# Antibody Fv substitutions against a DUF2188 domain-containing protein

Target: MSPRKTHHVAPDSQGGWNVKRGGAERVSKHFDTKKDAVDYGRQVSNNQNSELIIHGKDGRIQQSDSHGNDPCPPKDKNK

Starting Fv, with VH and VL each numbered sequentially: VH: EVQLVESGGGLVQPGGSLRLSCAASGYTFSLYFIHWVRQAPGKGLEWIGGISLSSGSTIFSPKFKGRFTISADTSKNTAYLQMNSLRAEDTAVYYCARSFLTEYFKYWGQGTLVTVSS VL: DIQMTQSPSSLSASVGDRVTITCRASSSIYRYFLHWYQQKPGKAPKLLIYSASSLQSGVPSRFSGSRSGTDFTLTISSLQPEDFATYYCQQLSNDGTFGQGTKVEIK

Folding the sequences together gives this model.
Amino acid sequence: MSPRKTHHVAPDSQGGWNVKRGGAERVSKHFDTKKDAVDYGRQVSNNQNSELIIHGKDGRIQQSDSHGNDPCPPKDKNK
Amino acid sequence: EVQLVESGGGLVQPGGSLRLSCAASGYTFSLYFIHWVRQAPGKGLEWIGGISLSSGSTIFSPKFKGRFTISADTSKNTAYLQMNSLRAEDTAVYYCARSFLTEYFKYWGQGTLVTVSS
Amino acid sequence: DIQMTQSPSSLSASVGDRVTITCRASSSIYRYFLHWYQQKPGKAPKLLIYSASSLQSGVPSRFSGSRSGTDFTLTISSLQPEDFATYYCQQLSNDGTFGQGTKVEIK
Repeated sequence: MSPRKTHHVAPDSQGGWNVKRGGAERVSKHFDTKKDAVDYGRQVSNNQNSELIIHGKDGRIQQSDSHGNDPCPPKDKNK
Repeated sequence: EVQLVESGGGLVQPGGSLRLSCAASGYTFSLYFIHWVRQAPGKGLEWIGGISLSSGSTIFSPKFKGRFTISADTSKNTAYLQMNSLRAEDTAVYYCARSFLTEYFKYWGQGTLVTVSS
Repeated sequence: DIQMTQSPSSLSASVGDRVTITCRASSSIYRYFLHWYQQKPGKAPKLLIYSASSLQSGVPSRFSGSRSGTDFTLTISSLQPEDFATYYCQQLSNDGTFGQGTKVEIK
């Protein structure tokens, strides 16, 4: 079995926020607000025991959360 | 089909300046970074930095901050590497690469050679 | 900043051998920041493994990646003639670093 994929919350260039699986070529779901995208991303990553990566409007990583299959992660300030 | 094409390489004297271009074609999301990676003859890969084409925000290797700057023209889907005060050790093939967000480099250009020599 | 130290710097092996290349991070990093690339002479690098262990589409299944602590490993289970190349690990987040590379030569 492959490890579960990461999820990204990132801005959309045409407004709003996207949730995307890591490695995917397509966005999974679009939201009007960052809060709603983050809430969905946390729900999906928790349900899948996967990692969530939250980006700022500039595309840089703001937060990295680990929920499961990383046997030796760094300390995660948001978990 | 995503393509990246570097240009602007050539021969330059020590102390000189050169600007490289990385033109992206095909479908482009606004959420990706264009990165610059160099490779001196017979040596390994060295990440220089990258720029978000949507925000203009840069990420840089600490080694290159100061002498090199990265910019972009989003209307042309083009990133630039401005290199100043060039030295012989800057002689290398310069690649551009693309990441979706800050993920891995799936797409690479062919490279452009910069030679710094008297 | 994070440094990535690869070992060995080079190796020679026969077709069919199991080859193991290690990349050590100077401090703990998330597995999804670690990637492996293959570069053949005169060519741009090609992505092999992303997020430590995920195989990129079109890459043969003889390639695999794993992690033990701060050590990340690329394994070629049965070396083929076309696997002659230099291999690089990369850490990429809001900054990035390549390992110094491992040249694999076929006997």

All structures and binding outcomes were predicted from modelled complexes rather than measured.

## Candidate 1: VH p.Leu31Met; VL p.Ser28Tyr, p.Asn94Leu

Modelled with the target, this variant appeared a much weaker binder than the starting design. No reliable complex emerged. VL Asn94 had rested against target Arg60 and Ile61 and hydrogen-bonded to the Ile61 backbone, a bond leucine's side chain cannot make. VH Leu31 had contacted target Pro11.

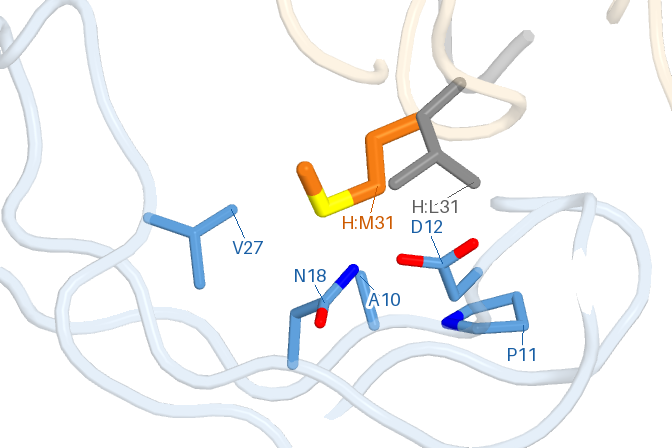
VH p.Leu31Met near target Pro11, with the old side chain gray, the new orange and target residues blue. Each close-up shows one of several predicted models, with close polar atoms joined by dashes; the text counts only contacts that most of the models share.

## Candidate 2: VH p.Ser54Val; VL p.Arg31Phe

With these substitutions, affinity was predicted to rise, and the variant became the current lead. In CDR-L1, VL Phe31 traded arginine's salt bridge with target Glu51 for packing against Arg4, Thr6 and Glu51. VH Val54 reached target Ser13, where serine had no lasting contact. Added nonpolar contact may have outweighed the lost charge pair.

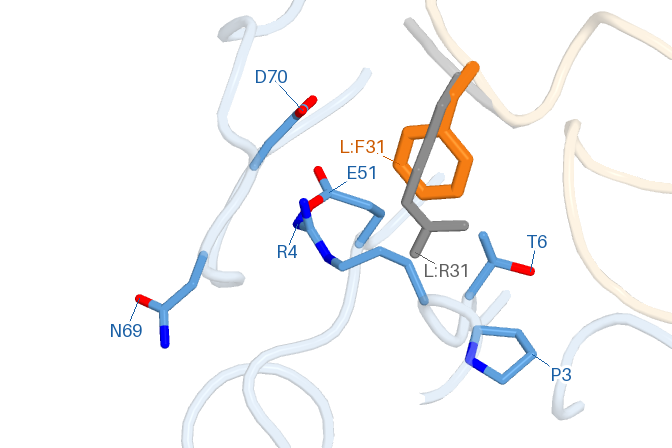
VL p.Arg31Phe beside target Arg4, Thr6 and Glu51.

## Candidate 3: VH p.Ser52Thr, p.Leu101Gly; VL p.Ser54Phe

This variant was dropped, with weaker predicted binding. In CDR-H3, VH Leu101 had nestled against target His8, Ala10 and His55; glycine left little contact, and the Fv moved. VH Thr52 bonded to the target Asp58 backbone and VL Phe54 covered target Pro3, Arg4 and Lys5, apparently without compensating.

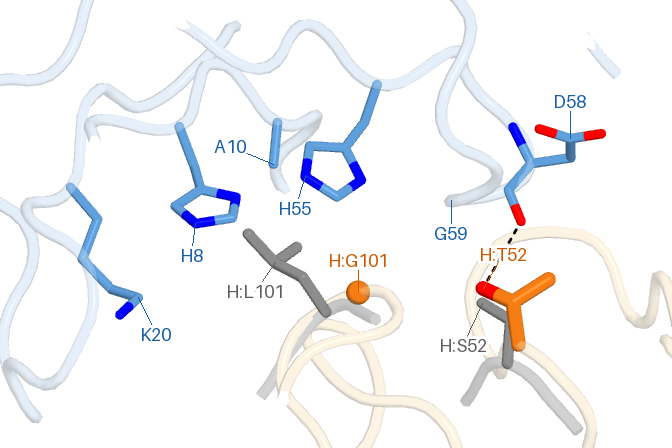
VH p.Leu101Gly and p.Ser52Thr near target His8, His55 and Asp58.

## Candidate 4: VH p.Leu101Gly; VL p.Ser54Phe

In silico, this pair lowered affinity, so it was not kept. The complex was too uncertain to interpret, but the previous setback evidently did not require VH Thr52.

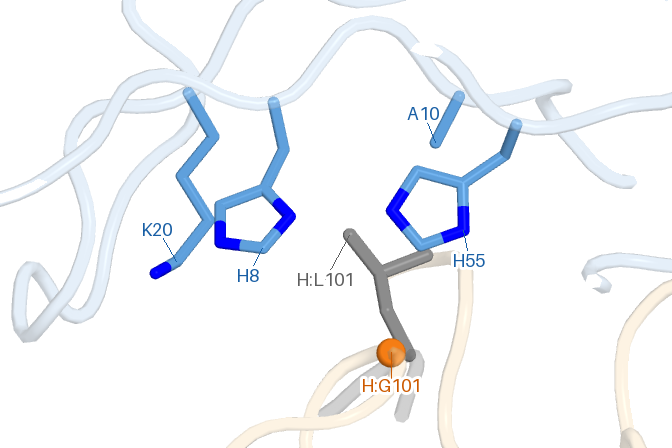
VH p.Leu101Gly near target His8, Ala10 and His55.

## Candidate 5: VH p.Tyr32Phe, p.Ser52Thr; VL p.Tyr30Gln

The modelled variant seemed a stronger binder and became the current lead. VL Gln30 contacted target Pro71, replacing tyrosine's packing with Ser64, Pro74 and Lys77. VH Phe32 stayed clear of the target, and VH Thr52 only grazed target Asp58. These contacts did not explain the gain.

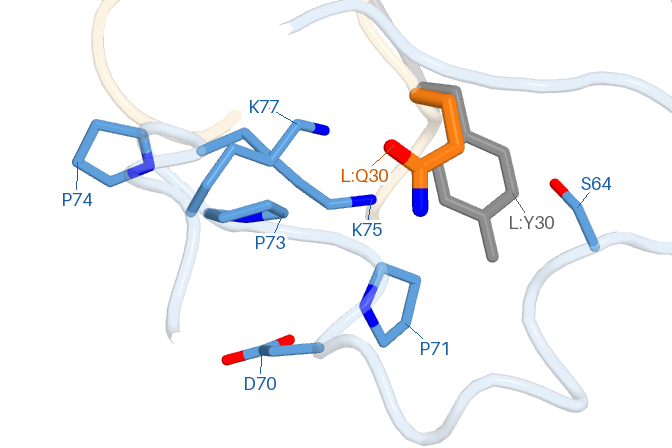
VL p.Tyr30Gln among target Ser64, Pro71 and Pro74.

## Candidate 6: VH p.Thr102Val; VL p.Gln30Asn, p.Asn94Tyr

With these substitutions, affinity was expected to fall sharply, and the current lead stood. VL Tyr94 still touched target Ile61 but lost the backbone hydrogen bond and the Arg60 contact. VH Val102 lost target His55, while VL Asn30 exchanged target Pro71 for a bond to Ser66. Losing the CDR-L3 bond plausibly contributed.

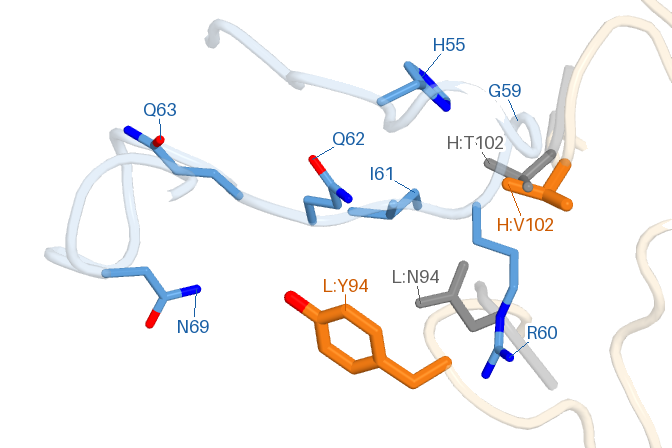
VL p.Asn94Tyr and VH p.Thr102Val near target His55, Arg60 and Ile61.

## Candidate 7: VL p.Tyr50Leu, p.Asn94Asp

This variant was dropped, with far weaker predicted binding and no dependable model. Framework residue VL Tyr50 had lain against target Gly23. Aspartate at VL 94 kept asparagine's shape but not its hydrogen-bond donor, which may have mattered at the target Ile61 backbone.

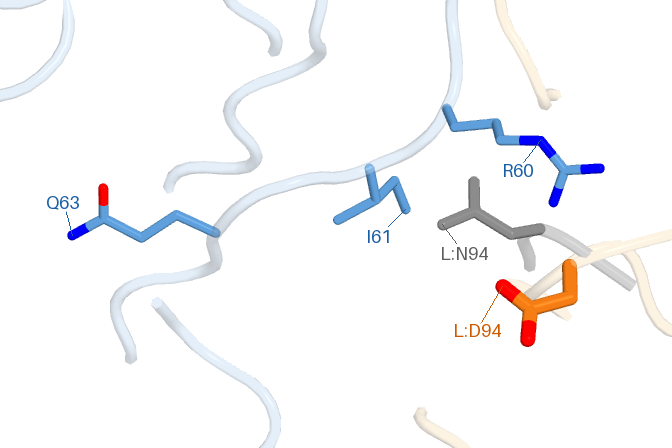
VL p.Asn94Asp beside target Arg60 and Ile61.

## Candidate 8: VH p.Tyr104Pro; VL p.Phe31Ser, p.Tyr32His

In silico, these substitutions greatly lowered affinity and were set aside. VL Ser31 lost phenylalanine's packing, and VL His32 retained target Thr6 and Glu51 but not Ile53 or the Ser64 bond. VH Pro104 gave up tyrosine's contacts with target Gly23. The Fv repositioned, perhaps because neighbouring CDR-L1 side chains shrank together.

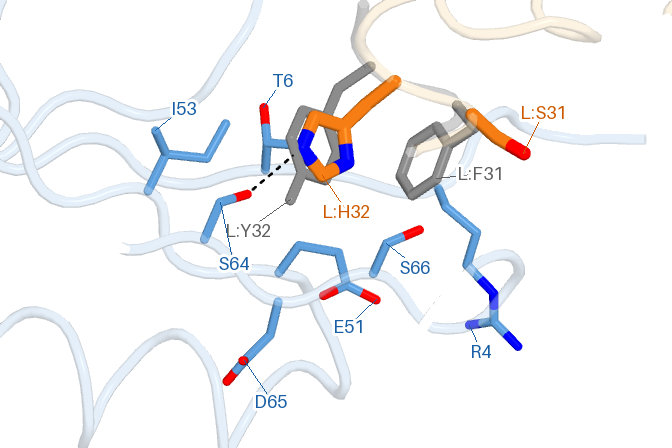
VL p.Tyr32His and p.Phe31Ser near target Thr6, Glu51 and Ile53.

## Candidate 9: VH p.Ser30Tyr, p.Phe100Leu; VL p.Asn94Thr

The modelled variant seemed a weaker binder and was not kept. VH Tyr30 reached target Lys20, Glu25 and Val27 but abandoned serine's hydrogen bonds to Ser13 and Asn18. VH Leu100 lost the ring's contact with target Lys20, and VL Thr94 disengaged. Any of these losses could have contributed.

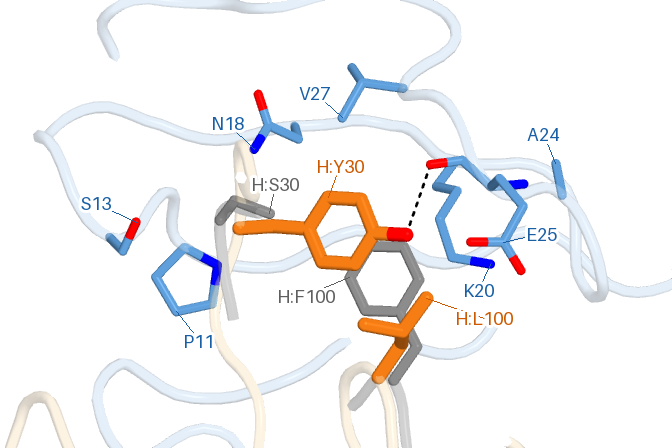
VH p.Ser30Tyr and p.Phe100Leu near target Ser13, Asn18 and Lys20.

## Candidate 10: VH p.Leu101Gly; VL p.Ser54Phe

With this pair on the current lead, affinity was predicted to fall steeply, and it was rejected. VL Phe54 again covered target Pro3, Arg4 and Lys5, but VH Gly101 only brushed target His55. The Fv shifted and VH Thr102 also lost that histidine, suggesting poorly compensated CDR-H3 packing.

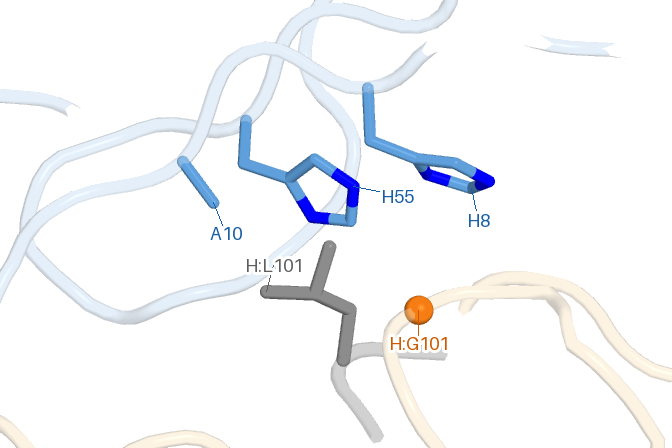
VH p.Leu101Gly facing target His8, Ala10 and His55.

## Candidate 11: VH p.Phe100Asp; VL p.Phe31Gln

This variant was dropped, with poorer computed binding. VH Asp100 formed no salt bridge with target Lys20, which phenylalanine had contacted. VL Gln31 traded its predecessor's packing for a bond from its backbone to target Asp70, and the Fv moved. Polar groups seemed poor replacements for these rings.

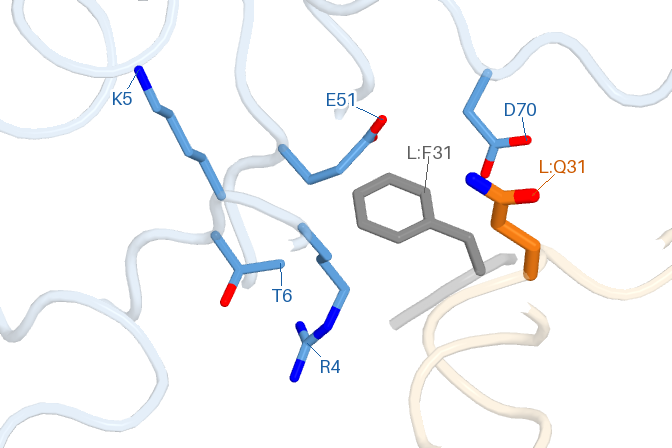
VL p.Phe31Gln near target Arg4, Thr6 and Asp70.

## Candidate 12: VH p.Leu101Gly, p.Tyr104Pro

In silico, this pair raised affinity and became the current lead. VH Gly101 only skimmed target His8, His55 and Ile61, and VH Pro104 lost target Gly23. The Fv reseated, moving VH Leu31 from target Pro11 to Lys20 and Val27. Each substitution had featured in losing candidates; together, flexible glycine and rigid proline may have reshaped CDR-H3 favourably.

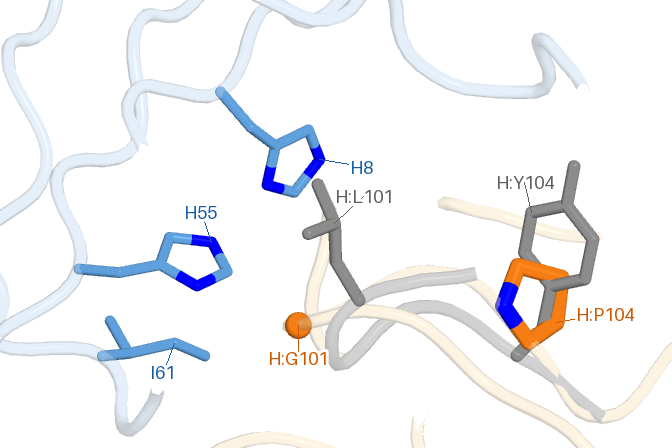
VH p.Leu101Gly and p.Tyr104Pro with target His8, His55 and Ile61, the old binder overlaid on the new pose.

## Candidate 13: VH p.Phe33His; VL p.Tyr32His, p.Ser54Phe

The modelled variant seemed a stronger binder and became the current lead. In CDR-L2, VL Phe54 spread across target Pro3, Arg4 and Lys5, where serine had only grazed Arg4. VL His32 kept target Glu51, Ile53 and the Ser64 bond, and added Thr6. VH His33 remained peripheral. The extra packing may have paid off only with the remodelled CDR-H3.

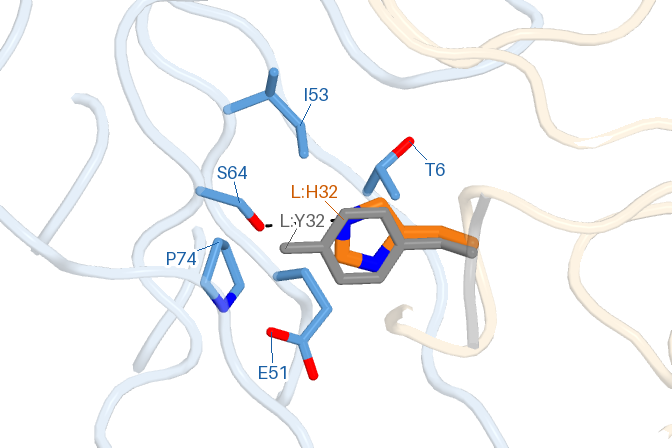
VL p.Tyr32His among target Thr6, Glu51, Ile53 and Ser64.

## Candidate 14: VH p.Leu31Tyr; VL p.Phe31Arg, p.Phe54Ser

With these substitutions, affinity was expected to fall, and the current lead stood. VL Arg31 lost packing with target Met1, Pro3 and Asp70 and sat near the like-charged Arg4. VL Ser54 retained only target Pro3, and VH Tyr31 kept target Val27 but lost Lys20. Uncovering the target's N-terminus probably contributed.

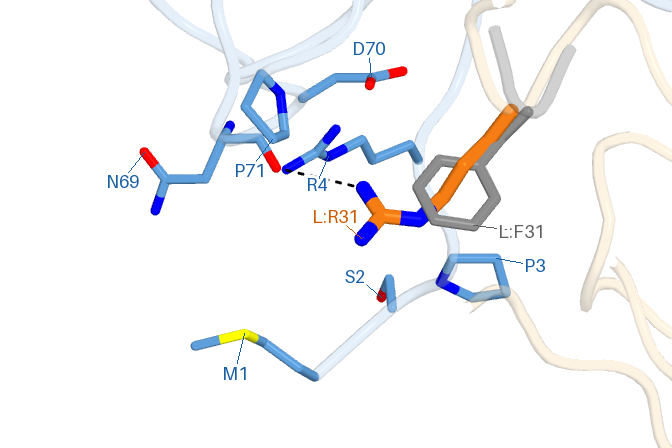
VL p.Phe31Arg near target Met1, Pro3, Arg4 and Asp70.

## Candidate 15: VH p.Phe32Tyr; VL p.Phe31Arg

This variant was dropped, with weaker predicted binding. VH Tyr32 added hydrogen bonds to target Glu25. VL Arg31 formed a salt bridge with target Asp70 but released Met1 and Pro3. The new polar interactions, which must compete with water, apparently did not repay the lost nonpolar contact.

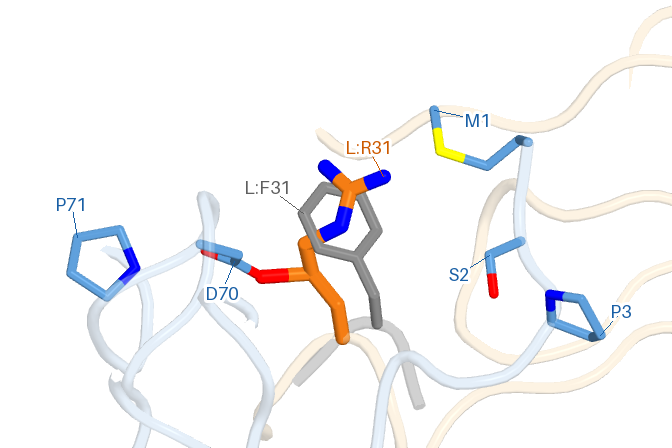
VL p.Phe31Arg beside target Met1, Pro3 and Asp70.

## Candidate 16: VH p.Ser55Tyr; VL p.Ser51Tyr

In silico, this pair lowered affinity and was not kept. VH Tyr55 still touched target Asp58 but lost serine's bond to its backbone. VL Tyr51 engaged target Lys5 and Thr6, while VL Phe31 lost target Met1 and Pro3 and VL His32 lost Thr6. The added bulk may have displaced useful neighbours.

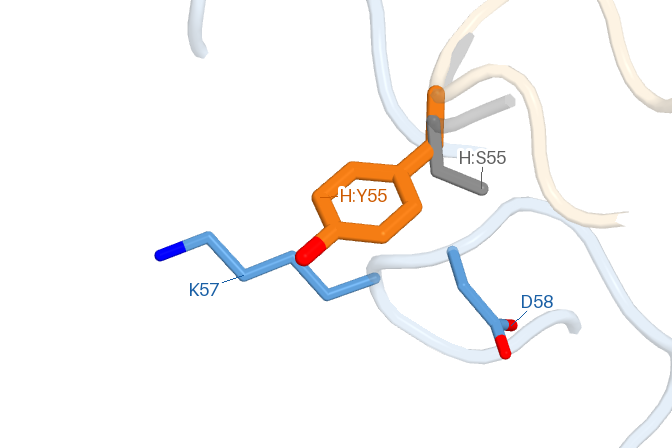
VH p.Ser55Tyr next to target Lys57 and Asp58.

## The final design

Candidate 13 was best overall, with a confidently modelled interface and far stronger predicted binding than the start. It carried the substitutions of candidates 2, 5, 12 and 13.

Final Fv: VH: EVQLVESGGGLVQPGGSLRLSCAASGYTFSLFHIHWVRQAPGKGLEWIGGITLVSGSTIFSPKFKGRFTISADTSKNTAYLQMNSLRAEDTAVYYCARSFGTEPFKYWGQGTLVTVSS VL: DIQMTQSPSSLSASVGDRVTITCRASSSIQFHFLHWYQQKPGKAPKLLIYSASFLQSGVPSRFSGSRSGTDFTLTISSLQPEDFATYYCQQLSNDGTFGQGTKVEIK

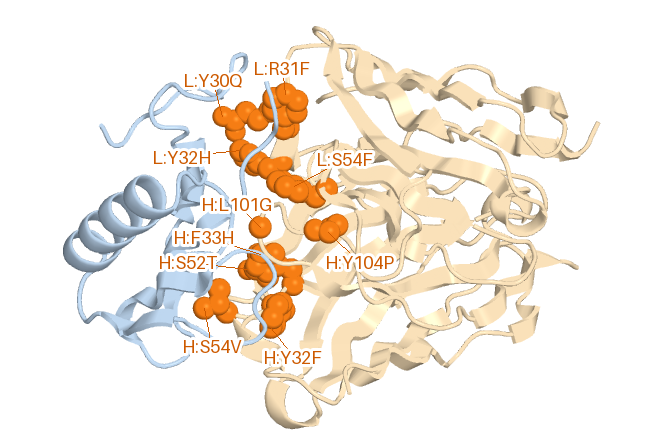
The final complex, with the target pale blue, the binder pale orange and substituted side chains as orange spheres.

## What the predictions favoured for this target

Because substitutions came in groups, these preferences were inferred rather than isolated.

The predictions favoured aromatic cover for the target's N-terminus: VL Phe31 against Met1 and Pro3 and, once CDR-H3 had changed, VL Phe54 along Pro3 to Lys5. They also favoured a ring at VH 100, where phenylalanine finally contacted target His8, Ala10, Lys20 and His55.

Compact hydrogen-bonding side chains suited the target's loop backbone, with VL Asn94 at Ile61 and VH Thr52 and Ser55 at Asp58. VH Ser30 bonded to target Ser13, and VL Gln30 and His32 to target Ser64. Salt bridges joined VH Arg98, VH Glu103 and VL Arg67 to target Glu25, Lys20 and Asp70, respectively.

The predictions argued against replacing VL Asn94 or VH Phe100, placing polar or charged residues at VL 31, and crowding VH 30, VH 55 or VL 51 with tyrosine. They favoured VH Gly101 and Pro104 only as a pair.